Q: How does a binder grip a site where hydrophobic side chains and exposed backbone lie among lysines and acidic residues? The target is a bacterial alkylphosphonate uptake protein, and the binder is a nanobody.

Target sequence: MWRDYNWDSEDENKVELVVKDCNWNVLSNWDTVMATKDLKVKGGADIKRWDKFKNIRLTDNTEEIESGKMVLRTEFFKKI

Starting nanobody: QVQLVETGGGLVQPGGSLKLSCAASGSIYIFDYMGWYRQAPGKQRELVATMDIGGGIRSEDSVKGRFTISRDNAKNTVYLQMNSLKPEDTAVYYCNALLVGYVALRYWGQGTQVTVSS

Predicted complex (target, then binder):
């Protein structure tokens, strides 16, 4: 079987496109996340530990999510 | 307050050309990336071309050879020269700019309509 070539699966890109927070919890569009440390923001107000960000949007980069104009690296945020 | 203002859209015949401009105001920083996305009715927004601060370019295959992106970093302005336009290029074209950092900031313009029709 030619499964390998492209499994389908697989190539299940879905699995590889799953976005997780800093504690490995799965993130979905519209979730709320909270910053786990202070973060400097060039061109905007700095983020403080415990600041919350609602209505996140997933991207095709599993290490990032978006909230408003901000692009947030998932390693610094946890789902709440 | 950062604002991105696109100009240069319009109606053009197949085979024609347009040049889009997008000027950013309200930022003391030069954007690390500036570029163009487009969205046709009923479709998702897709990347057309982007240019980093050093002149590195990424563009969609369907526009290579026809569209040329350029920018003037001192004016925080990005351009898109569109040649050999086809009906499938009809879309709203959006300017996009990114400031990279621990937290990146992404800005969008309001969009300018490009219609390619005889």

A: It has to cover the greasy surface while giving nearby polar groups partners. At the start, binder V103 and L105 in CDR3 rest on hydrophobic residues, A104 and R106 pair with target backbone, and D32 in CDR1 forms a salt bridge with target K42. All structures and binding effects here come from computation, not measurement. Numbering is sequential along each chain rather than by an antibody scheme. Each variant is compared with its parent, the best design so far.

Q: In the computational model, does V100Y tighten or loosen the complex?

A: It loosens the modelled complex, so the parent stays. Valine and tyrosine at this CDR3 position both just graze target K42, and the contacts don't explain the loss.

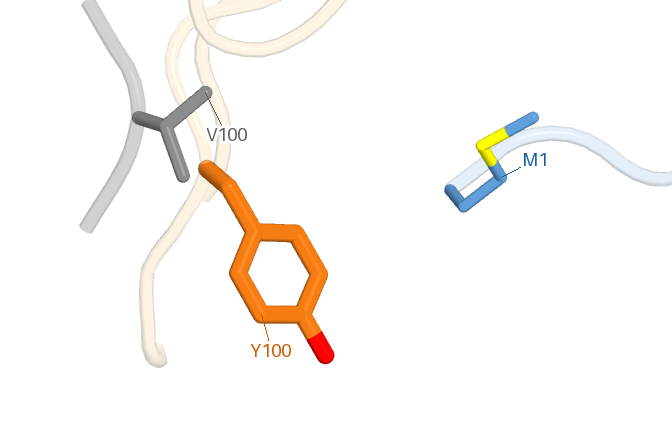
V100Y beside target M1, with the old side chain gray, the new one orange and the target blue. Only one of the repeated predictions is pictured each time, with dashes for its possible hydrogen bonds; the discussion ignores those that don't recur across predictions.

Q: Is predicted binding better after D52N, or not?

A: Not better; about the same, and the change is dropped. Neither residue at this CDR2 position keeps contact with the target, which may be why the charge matters little.

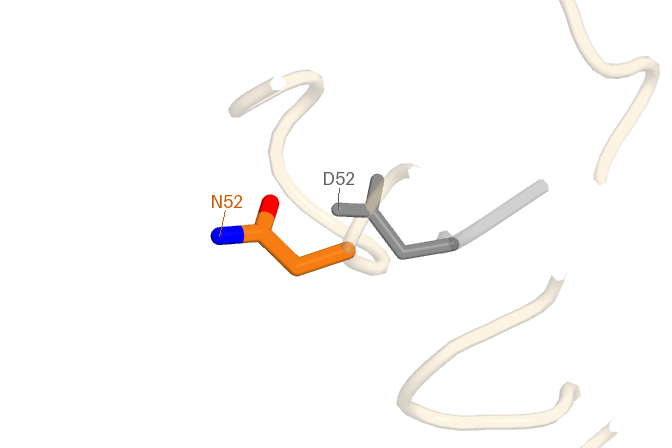
D52N, with no target residue near enough to draw.

Q: Describe the change in predicted affinity resulting from R58K.

A: Predicted affinity holds roughly steady, so arginine stays. This CDR2 swap preserves the positive charge, and neither side chain steadily engages the target.

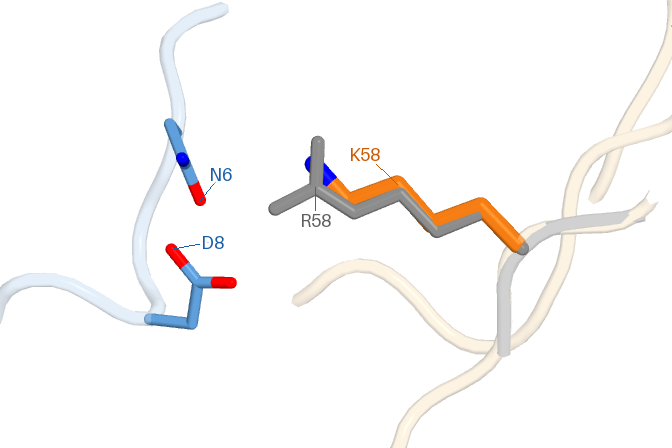
R58K near target N6 and D8, with the old binder overlaid on the new pose.

Q: Explain what Y102P does to binding.

A: It leaves predicted binding essentially unchanged and isn't kept. The CDR3 tyrosine brushes target K40 and R73, while proline settles against K40. That closer packing apparently brings no net benefit.

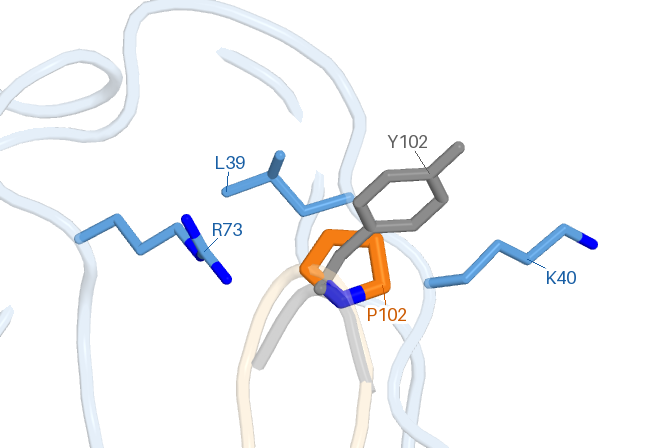
Y102P with target L39, K40 and R73.

Q: Does L105E make this nanobody a weaker binder?

A: Yes, far weaker by prediction, so leucine stays. It lies against target V41, G43, K69 and M70, whereas the glutamate variant has no reliable placement. Burying a charge on this largely nonpolar patch is probably costly.

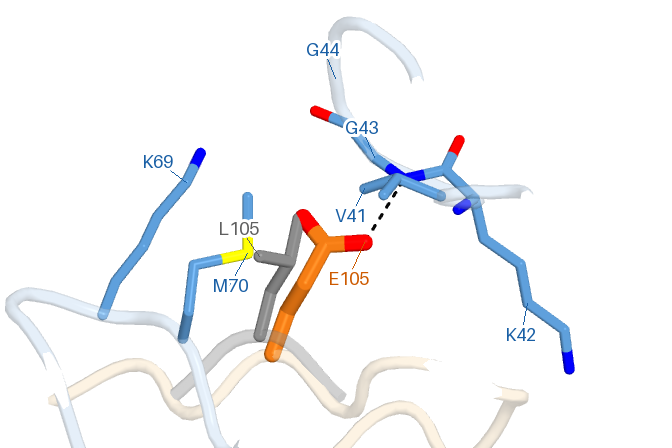
L105E among target V41, G43, K69 and M70.

Q: Tell me what I28D, D52N, V100Y and Y102D together do to affinity.

A: They raise predicted affinity, and all four enter the new parent. The binder shifts its position. Where tyrosine only brushed the surface, D102 lies against target L39 and K40, hydrogen-bonds with the K40 backbone, and makes a hydrogen bond and salt bridge with R73. Binder V103 gains its own backbone bond to target K40. Y100 now meets target M1, while position 28 in CDR1 and position 52 still lack lasting contacts.

An acid suits these basic neighbours, making D102 a plausible contributor, but no variant isolates it.

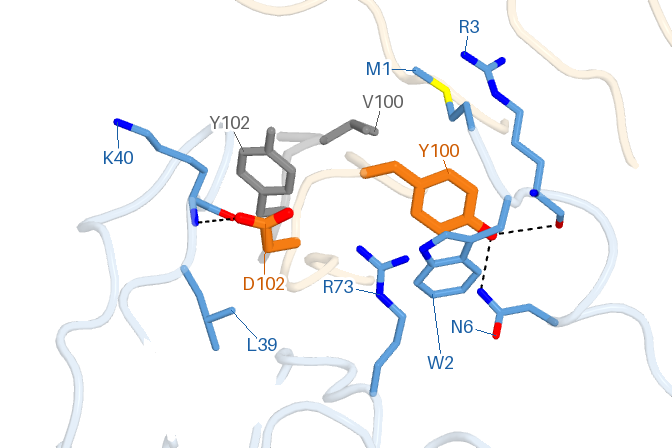
Y102D and V100Y with target M1, W2, L39, K40 and R73.

Q: In the model, does I53K tighten or loosen the complex?

A: Neither; predicted binding is much the same, and isoleucine stays. It has no regular partner from its place in CDR2. With lysine the pose moves and a positive charge sits near target K42, yet without an evident penalty.

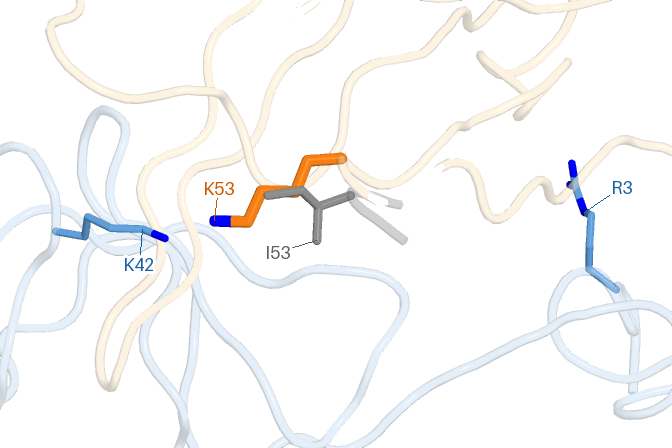
I53K with target R3 and K42.

Q: Is binding expected to be better after G101T, or not?

A: Not better; roughly level, so the parent stands. The CDR3 glycine skims target K40 and R73. In a shifted pose, threonine's backbone hydrogen-bonds to target W2, and its side chain bonds to the K40 and K42 backbone while resting against K42. These added contacts yield no predicted gain, perhaps because they replace bonds to water.

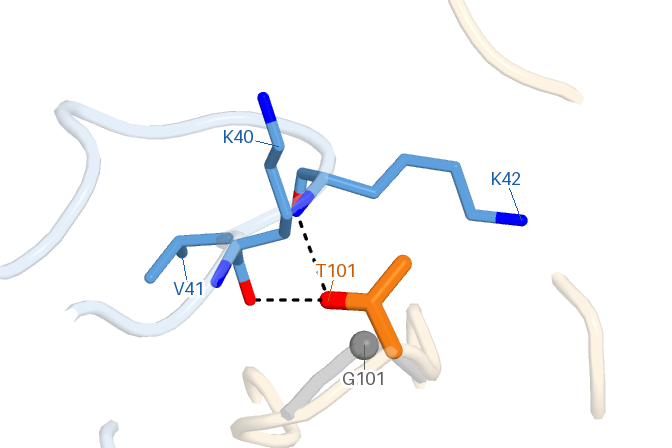
G101T with target K40, V41 and K42.

Q: Describe how predicted affinity responds to Y33R.

A: It rises, and this variant becomes the parent. The CDR1 tyrosine has no stable contact. With the binder repositioned, arginine lies against target D4 and W7 and forms a salt bridge with D4. A long, positive side chain seems well matched to an acid beside an aromatic ring.

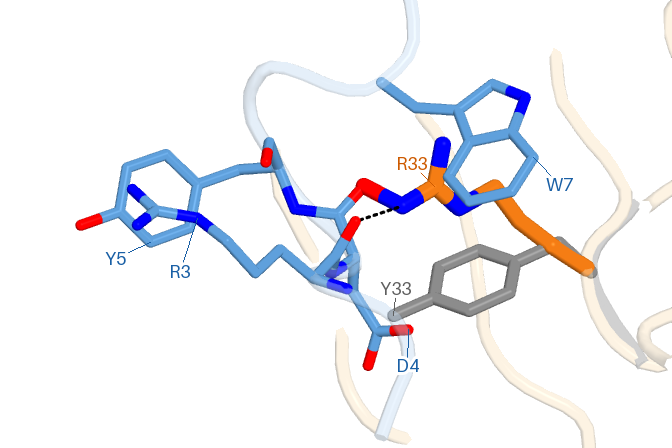
Y33R with target R3, D4, Y5 and W7.

Q: Explain what combining D32Q, G101R, L105K and Y107S does to binding.

A: It greatly impairs predicted binding and is discarded. In the parent, D32 pairs with target K42, G101 bonds through its backbone to target W2, L105 covers target V41, G43 and M70, and CDR3's Y107 leans on target K69. The variant cannot be placed with confidence. Removing an acid and adding positive charges near lysines may hurt, as may the lost packing, but no single change can be blamed.

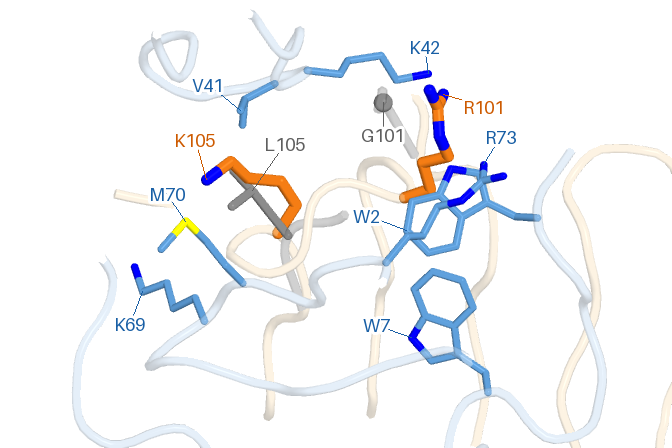
L105K and G101R overlaid on the earlier pose, near target W2, V41, K42 and M70.

Q: Does D32E make it a weaker binder?

A: Yes, much weaker in the model, so aspartate stays. Glutamate keeps the charge but loses the salt bridge to target K42 and finds no steady replacement. Binder Y100 gains a backbone hydrogen bond to that lysine, while V103 loses touch with target F77. The bridge seems to depend on side-chain length.

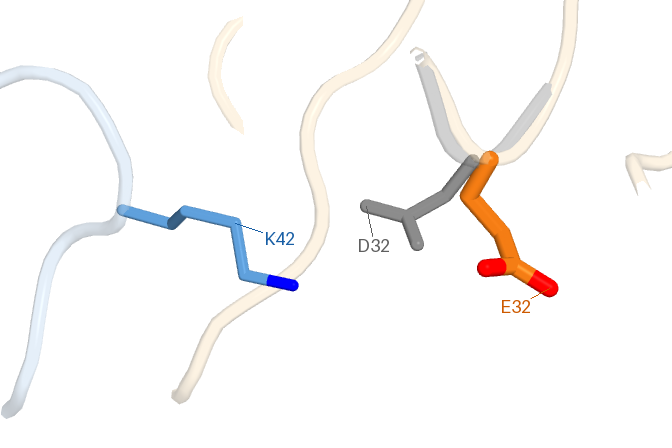
D32E with target K42.

Q: Tell me what V103M does to affinity.

A: It lowers predicted affinity sharply, and valine is retained. Valine nestles among target L39, I47, M70, L72 and F77. Methionine reaches target R73 and F76 but gives up M70 and the backbone bond to K40, and binder Y107 leaves target K69. The longer chain probably pushes the loop out of alignment.

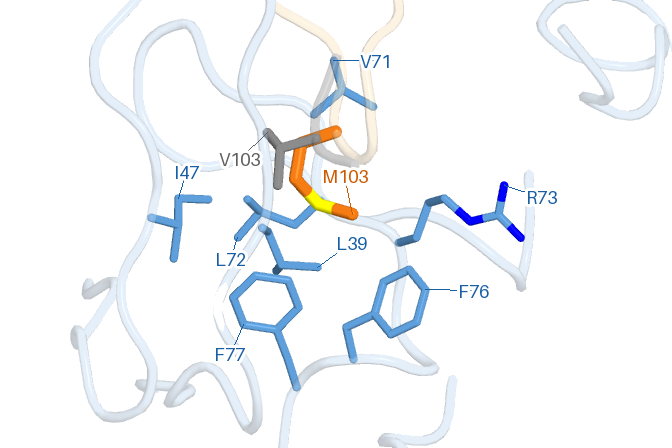
V103M among target L39, I47, L72, F76 and F77.

Q: Does R33W tighten or loosen the modelled complex?

A: It loosens it, so arginine remains. Tryptophan keeps neither the salt bridge to target D4 nor the packing against D4 and W7. As with the original tyrosine, aromatic bulk appears a poor substitute for a flexible cation.

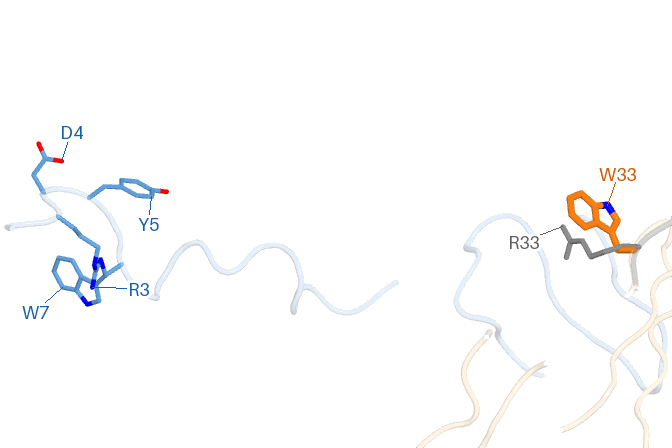
R33W with target R3, D4, Y5 and W7.

Q: Is predicted binding better after R106S, or not?

A: Not. It's worse, and the parent stands. The pose shifts, and serine preserves the backbone bond with target K69 but cannot make arginine's salt bridges to target D8 and E66. That suggests the charged side chain contributes in its own right.

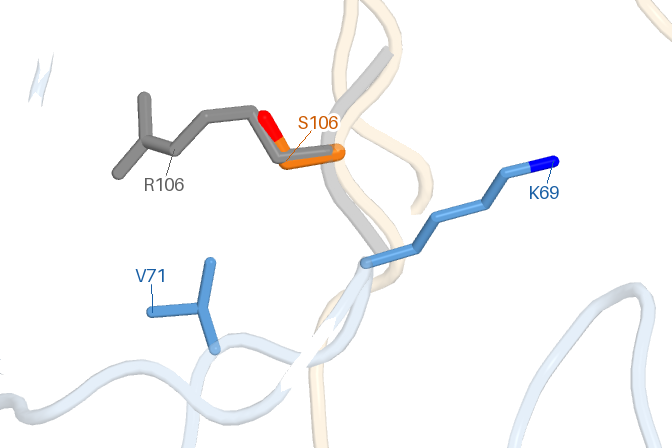
R106S near target K69 and V71, with the old binder overlaid on the new pose.

Q: Describe the change in predicted affinity from R33K, Y100R, A104N and R106Y together.

A: Predicted affinity falls steeply, and none is kept. In the parent, R33 bridges to target D4, Y100 touches target W2, A104 fits against target W2 and V71, and R106 bridges to target D8 and E66. The variant has no trustworthy pose. Losing R106 may contribute, given the serine result, but the effects cannot be separated.

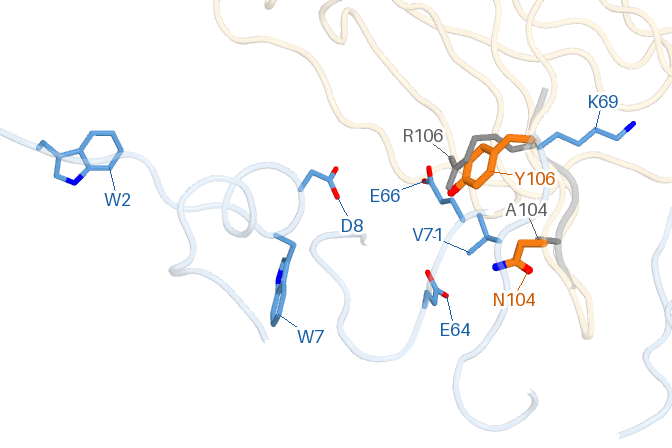
A104N and R106Y with target W2, D8, E66, K69 and V71.

Q: Does G101D make it a weaker binder?

A: No, a stronger one by prediction, and the change is kept. Glycine's backbone bonds to target W2, whereas aspartate's bonds to target W7, and the residue rests against K40. Binder R33 gains a hydrogen bond to the target's W7 backbone, although V103 loses contact with target F77. Since threonine brings no gain here in an earlier parent, negative charge near the lysines may be what helps, though no salt bridge appears.

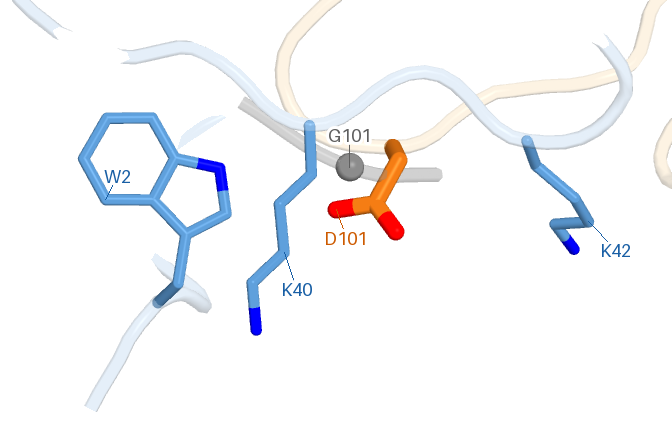
G101D with target W2, K40 and K42.

Q: Which design comes out best overall?

A: The one carrying I28D, Y33R, D52N, V100Y, G101D and Y102D. Its predicted binding is far better than the starting nanobody's, with moderate confidence in the modelled interface.

Final sequence: QVQLVETGGGLVQPGGSLKLSCAASGSDYIFDRMGWYRQAPGKQRELVATMNIGGGIRSEDSVKGRFTISRDNAKNTVYLQMNSLKPEDTAVYYCNALLYDDVALRYWGQGTQVTVSS

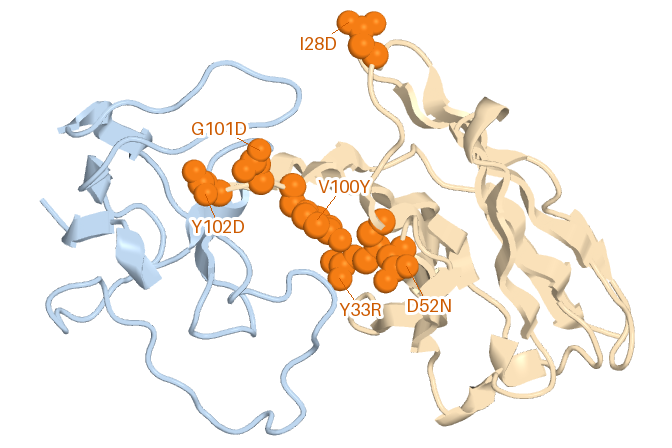
The final complex, with the target pale blue, the binder pale orange and side chains that differ from the start as orange spheres.

Q: What does this target want from a binder?

A: The predictions favor a CDR3 that pairs backbone to backbone with the target: binder positions 102 and 103 with K40, 104 with V71, and 106 with K69. They favor compact valine at 103 and leucine at 105 to cover the hydrophobic patch.

Around that core, they favor a short acid at binder position 32 for target K42, arginine at 106 for target E66, and arginine at 33 beside target W7. Aspartates at 101 and 102 appear to suit the surroundings of target K40, although 102 is supported only in combination. The earlier salt bridges to target D4 and R73 are absent from the final model, so they are less certain anchors.

The predictions argue against charge at binder position 105, longer side chains at 32 or 103, aromatics at 33, and removing the arginine at 106. Even a change that preserves charge or hydrophobicity has to preserve the fit.